Scientist: The target is an AIG2 family protein from Alicyclobacillus: MIYFAYGSCMNERDFRRTCPAAHMLCEDAILFGHRLAFNGYSAHRNGGVANIVPARGHTVHGVLWWVPDREVKRLDRREGAPHVYRRLFVFVRCAGEWEEAETYVLVHPLPYEIAPSDEYARIILGGIVNPTYRRRVEQHIARLREEDIHGTAITA

The starting nanobody, numbered sequentially along its chain, is: QVQLQESGGGLVQAGGSLRLSCAKSGRTDGISGSGWFRQAPGKEREFVAAIRKADDRTNYADSVKGRFTILRDKGMNTAYLQMNSLEPEDTAVYYCAAYERGYNGTLSKKFWGQGTQVTVSS

A model of the two together, with the target as the first chain:
Amino acid sequence: MIYFAYGSCMNERDFRRTCPAAHMLCEDAILFGHRLAFNGYSAHRNGGVANIVPARGHTVHGVLWWVPDREVKRLDRREGAPHVYRRLFVFVRCAGEWEEAETYVLVHPLPYEIAPSDEYARIILGGIVNPTYRRRVEQHIARLREEDIHGTAITA
Amino acid sequence: QVQLQESGGGLVQAGGSLRLSCAKSGRTDGISGSGWFRQAPGKEREFVAAIRKADDRTNYADSVKGRFTILRDKGMNTAYLQMNSLEPEDTAVYYCAAYERGYNGTLSKKFWGQGTQVTVSS
Repeated sequence: MIYFAYGSCMNERDFRRTCPAAHMLCEDAILFGHRLAFNGYSAHRNGGVANIVPARGHTVHGVLWWVPDREVKRLDRREGAPHVYRRLFVFVRCAGEWEEAETYVLVHPLPYEIAPSDEYARIILGGIVNPTYRRRVEQHIARLREEDIHGTAITA
Repeated sequence: QVQLQESGGGLVQAGGSLRLSCAKSGRTDGISGSGWFRQAPGKEREFVAAIRKADDRTNYADSVKGRFTILRDKGMNTAYLQMNSLEPEDTAVYYCAAYERGYNGTLSKKFWGQGTQVTVSS
């Protein structure tokens, strides 16, 4: 399976706990027409979880993995597929070439975003190699944290 | 080797329709899907639509959703792009692509057609 990761699975150390035999094909792949959103909640992650949503003119950066067939069920289990996340195929651009990949999207996204935990955010940011995109994600997370501190109506 | 032949391009007025075809020949057994891409003058090639052989799942660029439909025949020997409600911004060279999904830690192998011109006049 060629897998596009845009959340914690971008982080090589973290991802290899699930898929130790995976091979990184691309460290900075671009998904067009989508934006990153933290519009899910996980008690395990203790906060908001990453998702992608359609958004004209926006991009999401991520990592392309080759996942051996024997490890695909482990990845599905990590994602709670098909009930929490579901598979979606996308085209991403890496080094000027277009690649078909599987990715995961929330089955039941919330109509609002929840700030990720500090630990989950650190794992995500640690997997982003593009400095401009990393800063954009940092600013997005910081905005969500500020909303939480000011008592914005965000519920678990 | 896989060879791709596009057809069905041309000149059309805004609001009109065209149907592109992509015929595949050669060793097609390894093809896992087909797609359409386009390139306007001075711009990079951009994704338009794709269809996967295994389950006929489709994906569309947001700019064409609801206006374009990708189709295929049995065996994935011919892919089609039905383009409705055409706009001047759809003017480009349209390329058919076919791909063999990468296995064993490799990227997909892609095959490209020569392109067919679509011109949408206002």

All structures and binding effects here are computed rather than measured.

Should I expect the binder swap Y to R at position 99 to leave binding intact, or change it?

Colleague: Change it for the worse, the predictions say. In the parent, Y99 in the binder's CDR3 loop lies against the target's F91 and E100 and hydrogen-bonds to E100. With arginine, no reliable binding arrangement emerges. A positive charge might seem to suit E100, but the aromatic ring probably matters more.

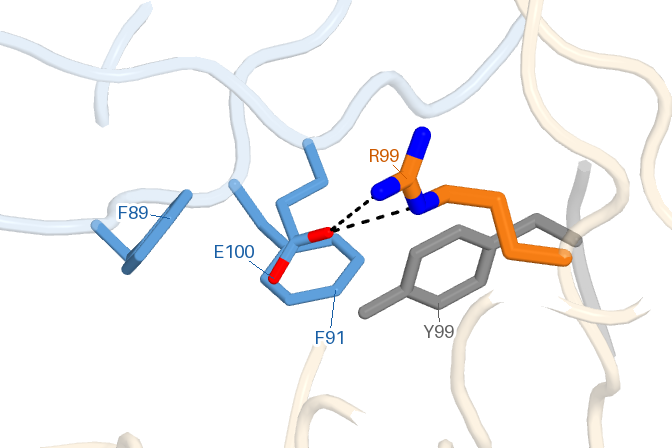
Y to R at position 99 beside F89, F91 and E100, with the old side chain gray, the new one orange and target residues blue. Dashes in these pictures mark polar contacts in a single prediction; a bond that most other predictions lack is treated as absent in the text.

Scientist: Does L to N at position 107 strengthen or weaken the complex?

Colleague: It is predicted to weaken it greatly. The binder's L107, also in CDR3, rests on the target's L25 and E99, while the asparagine variant has no dependable placement. A polar amide is probably a poor substitute for leucine's nonpolar contact with L25.

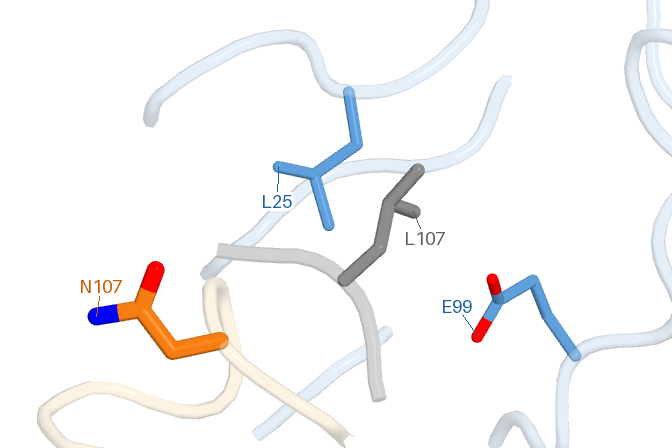
L to N at position 107, overlaid on the parent's pose, with target L25 and E99.

Scientist: Would Y to F at position 99 improve on the parent?

Colleague: No, it is a lateral change in the predictions. Removing the hydroxyl removes the hydrogen bond to target E100, but the ring stays on F91 and now meets W98. Together with the arginine result, that suggests the ring is the essential part. We keep tyrosine.

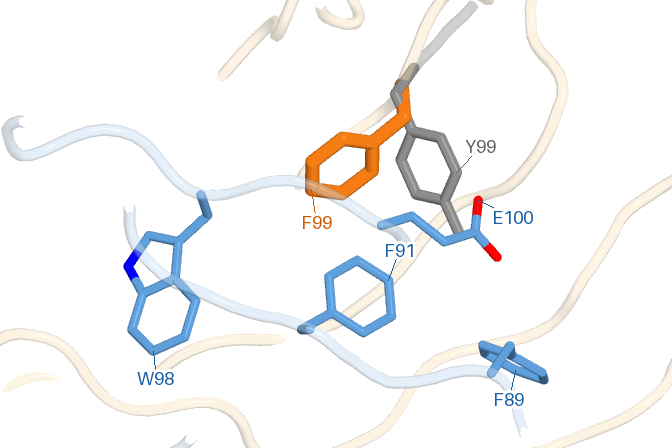
Y to F at position 99, with target F89, F91, W98 and E100.

Scientist: Will R to P at position 101 leave binding intact?

Colleague: No, predicted binding gets worse. The binder's R101 forms a salt bridge from CDR3 to target E100, and the proline variant cannot be positioned with any certainty. Proline both removes the charge and constrains the backbone, so either could be responsible.

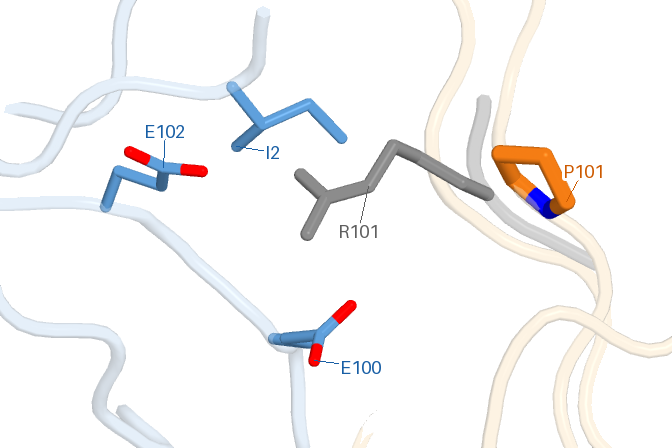
R to P at position 101, with target I2, E100 and E102.

Scientist: Does A to S at position 50 make the complex stronger or weaker?

Colleague: Weaker, as modelled. A50, in the binder's CDR2, sits against the target's F89 and F91. With serine, the binding arrangement becomes uncertain. I infer that these rings offer a hydroxyl little compensation for leaving water.

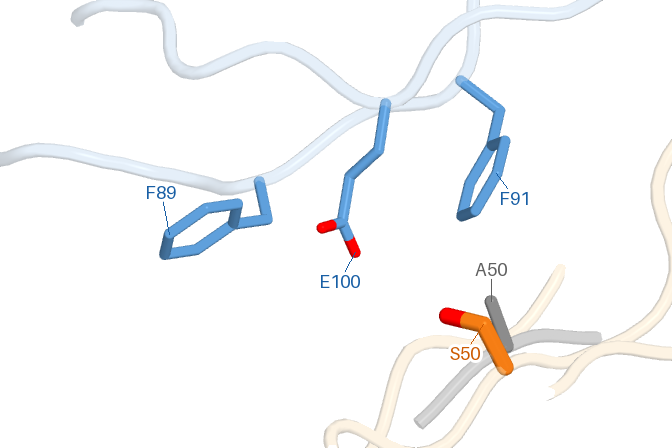
A to S at position 50, with target F89, F91 and E100.

Scientist: Would the variant with L to V at position 107 be an improvement?

Colleague: No, a large predicted setback. Leucine's contacts with target L25 and E99 give way to no trustworthy arrangement at all. Since both valine and asparagine fare badly, the site seems to need leucine's reach and shape as well as its nonpolar character.

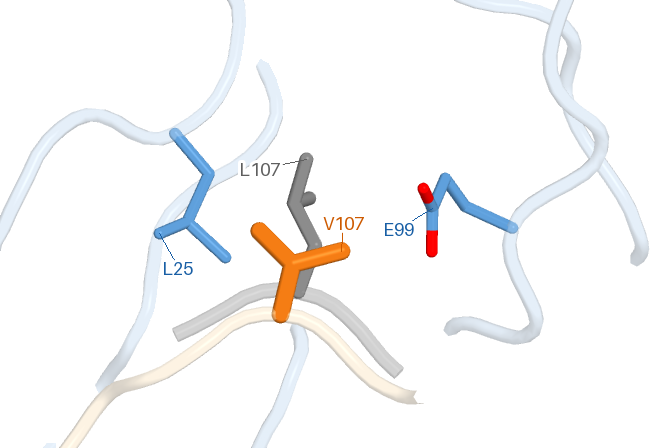
L to V at position 107, with target L25 and E99.

Scientist: Should I expect S to L at position 108 to change binding?

Colleague: Expect it to stay about the same. The binder's S108, in CDR3, hydrogen-bonds to target E99 through both backbone and side chain. Leucine gives up those bonds and leans on I2 and E100, while binder N104 picks up target W66. The new packing may offset the lost bonds. The parent stays.

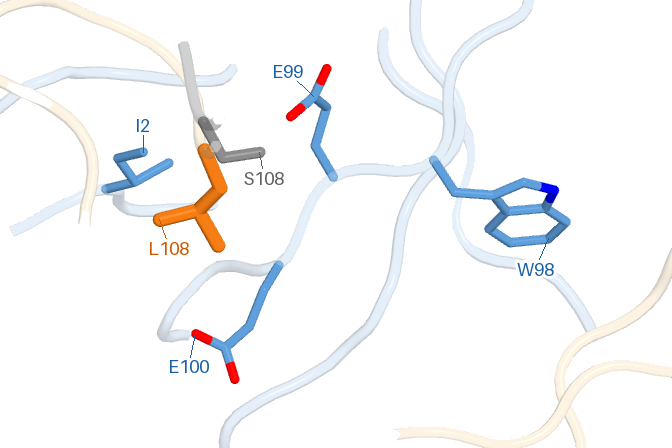
S to L at position 108, with target I2, W98, E99 and E100.

Scientist: Does Y to I at position 103 strengthen or weaken the complex?

Colleague: Neither, by the computation. This CDR3 tyrosine only grazes the target's W66, and isoleucine makes no lasting contact. There is apparently little to lose, and the parent is unchanged.

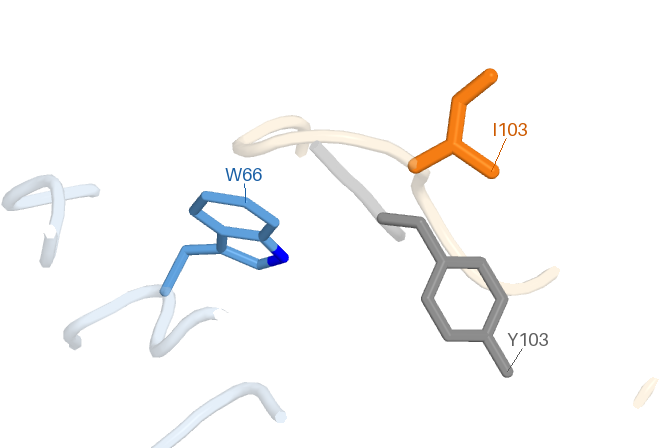
Y to I at position 103, with target W66.

Scientist: Would T to Y at position 106 give us a better binder?

Colleague: No, it is a major setback in the model. The binder's T106 just brushes target I2 and L25, yet with tyrosine no credible complex emerges. Perhaps the large ring crowds this part of CDR3 and displaces neighboring L107. A light contact need not mean spare room.

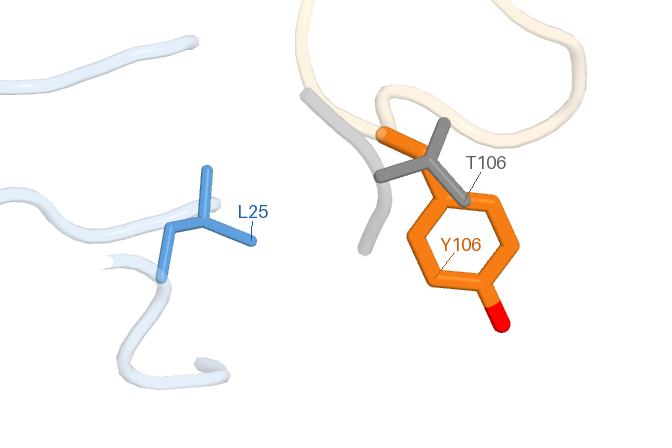
T to Y at position 106, with target L25.

Scientist: Does S to N at position 108 leave binding as it is, or change it?

Colleague: It changes predicted binding greatly for the better, and this variant becomes the parent. Asparagine keeps the backbone hydrogen bond to target E99 and trades serine's side-chain bond to E99 for one to the backbone of E100. The longer amide may fit the edge of this strand better. The gain comes even though binder Y99 loses its hydrogen bond to target E100, and binder K110 its bond to the W98 backbone.

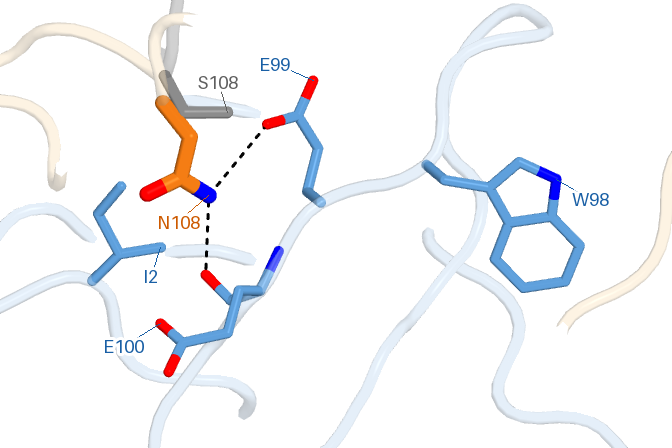
S to N at position 108, with target I2, W98, E99 and E100.

Scientist: Is the complex stronger or weaker with I to Y at position 51?

Colleague: Neither, it is predicted to be much the same. The binder's I51, in CDR2, skims target F89, and tyrosine has no consistent contact. Elsewhere, binder N104 and K110 gain contacts with target W66 and E97, while binder R52, Y99 and N108 each lose an interaction with target E100. These shifts may cancel. We keep isoleucine.

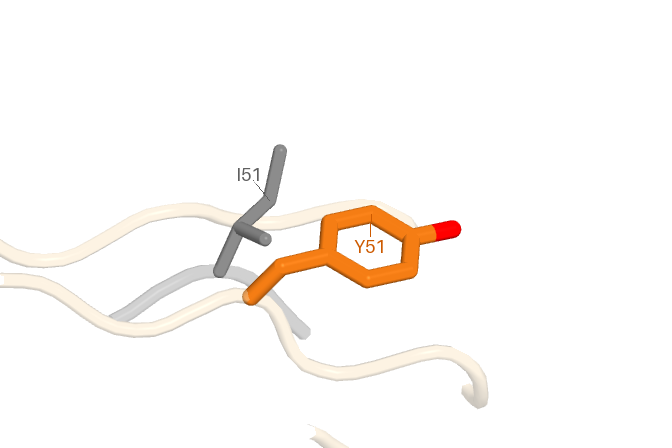
I to Y at position 51, with no target residue near enough to draw.

Scientist: Would Y to Q at position 103 improve our hit?

Colleague: Yes, a predicted improvement, and we carry it forward alongside N108. Glutamine touches target W66 as lightly as tyrosine does, so its own contacts don't explain the gain. Binder Y99 recovers its hydrogen bond to target E100, which hints at an indirect effect on the loop. Isoleucine brought no gain in the earlier parent, so simply removing the ring may not be enough.

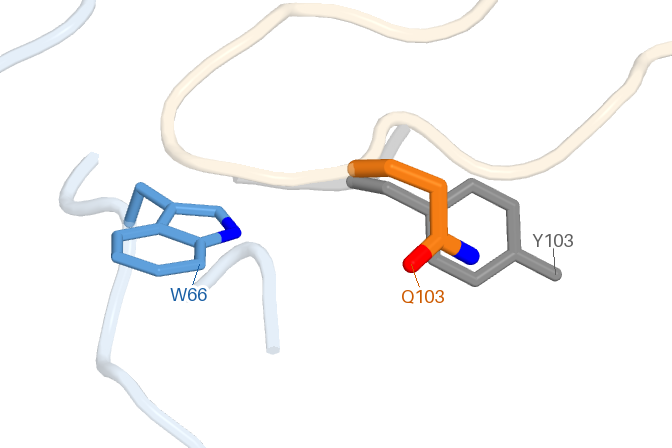
Y to Q at position 103, with target W66.

Scientist: Should binding survive G to A at position 105 unchanged?

Colleague: No, it is expected to worsen. The binder's G105, in CDR3, lightly meets target H23, L25 and W66. Alanine presses more firmly on H23 and W66, and binder R101 gains a salt bridge to target D69. But binder Y99 loses its hydrogen bond to E100, and N108 loses its bonds to E99 and E100. The added methyl plausibly pulls the loop away from that strand.

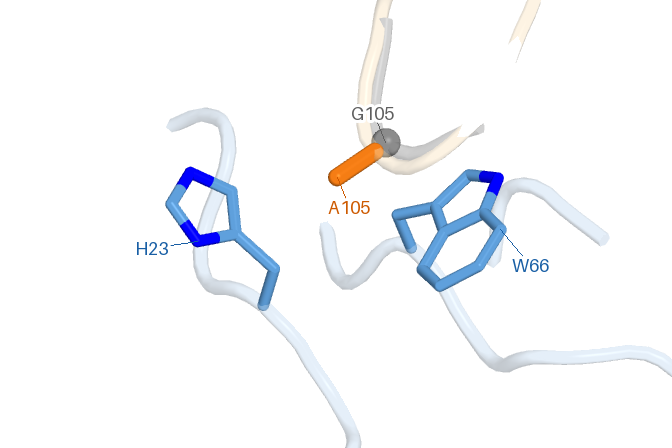
G to A at position 105, with target H23 and W66.

Scientist: Does R to L at position 57 strengthen or weaken the complex?

Colleague: It weakens the modelled complex. In this parent, the binder's R57 in CDR2 lies against target F89, which leucine hardly reaches. The hydrogen bonds from binder Y99 to target E100 and from the N108 backbone to target E99 also go. Arginine's length may serve the ring better than a shorter hydrophobic chain.

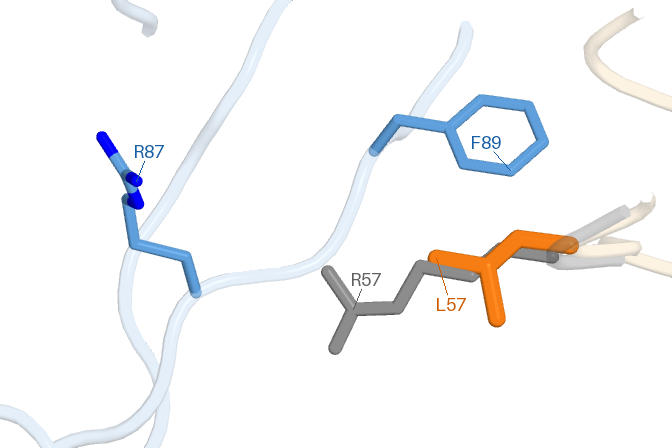
R to L at position 57, with target R87 and F89.

Scientist: Would we gain by taking T to S at position 106?

Colleague: No, that is a predicted setback. Serine keeps threonine's faint contacts with target I2 and W66 but loses L25. Binder Y99 comes away from target E100, and N108 loses its backbone bond to target E99. With both larger tyrosine and smaller serine doing worse, threonine's size and branching may help seat the loop.

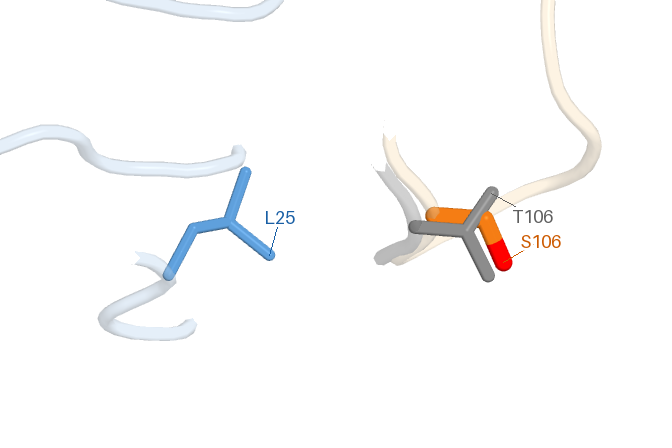
T to S at position 106, with target L25.

Scientist: Should I expect G to S at position 33 to leave binding intact, or change it?

Colleague: Change it for the better, according to the predictions, so this is the new parent. The binder's G33, in CDR1, makes no sustained contact, whereas serine hydrogen-bonds to target E100. Binder Y99 gives up its own bond to E100, bonds to the W98 backbone and settles against target W98 and E99. N108 loses its bonds involving the backbone at E99 and E100, but bonds to the E100 side chain. Serine may take over as a partner for E100, freeing tyrosine to pack more widely.

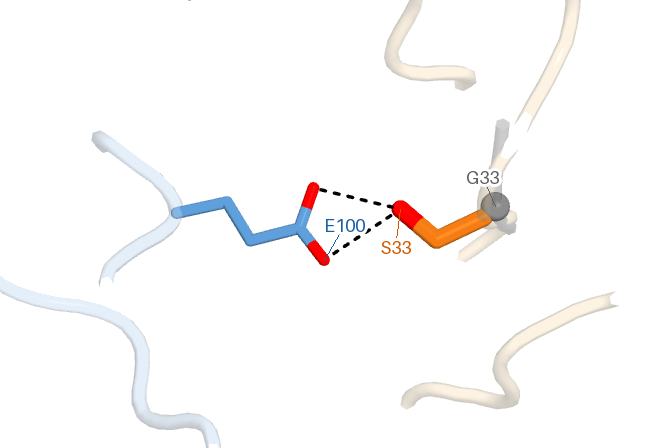
G to S at position 33, with target E100.

Scientist: Does N to V at position 108 strengthen or weaken the complex?

Colleague: It weakens it sharply in the predictions. Asparagine's hydrogen bond to target E100 disappears, valine only glances off I2 and E99, and binder K110 loses contact with target E97. Leucine matched serine in an earlier parent, so a nonpolar side chain is not always costly here. Short, branched valine probably offers neither asparagine's bond nor leucine's packing.

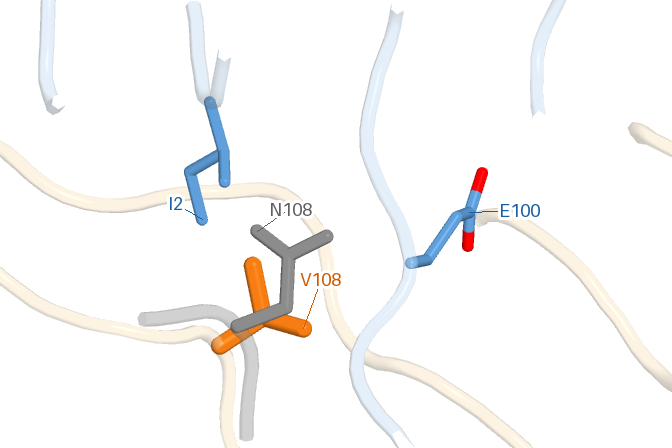
N to V at position 108, with target I2 and E100.

Scientist: Which design comes out best overall?

Colleague: The one combining G to S at position 33, Y to Q at position 103 and S to N at position 108. It is predicted to bind far better than the start, with a confidently modelled interface. Its sequence is: QVQLQESGGGLVQAGGSLRLSCAKSGRTDGISSSGWFRQAPGKEREFVAAIRKADDRTNYADSVKGRFTILRDKGMNTAYLQMNSLEPEDTAVYYCAAYERGQNGTLNKKFWGQGTQVTVSS

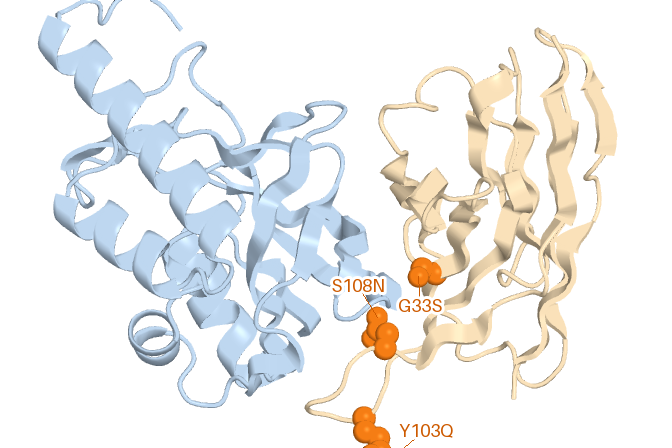
The final complex, with the target pale blue, the binder pale orange and side chains that differ from the start as orange spheres.

Scientist: So what does this target want from a binder?

Colleague: The predictions favor nonpolar cover for the target's F89, F91 and W98, supplied by the binder's small A50, an aromatic ring at 99, and framework F37, F47 and W112. They favor leucine at 107 against target L25, and arginine over leucine at 57.

For the target's acidic residues, they favor hydrogen-bond donors, with binder S33 and N108 both meeting E100. Salt bridges join binder R52 to target E100 and E102, binder K110 to target E99, and binder E44 to target R93, though no swap tests these or the framework contacts.

In CDR3, the predictions also favor Q103, G105 and T106, which hardly touch the target but may shape the loop. They argue against arginine at 99, serine at 50, proline at 101, alanine at 105, tyrosine or serine at 106, asparagine or valine at 107, and valine at 108.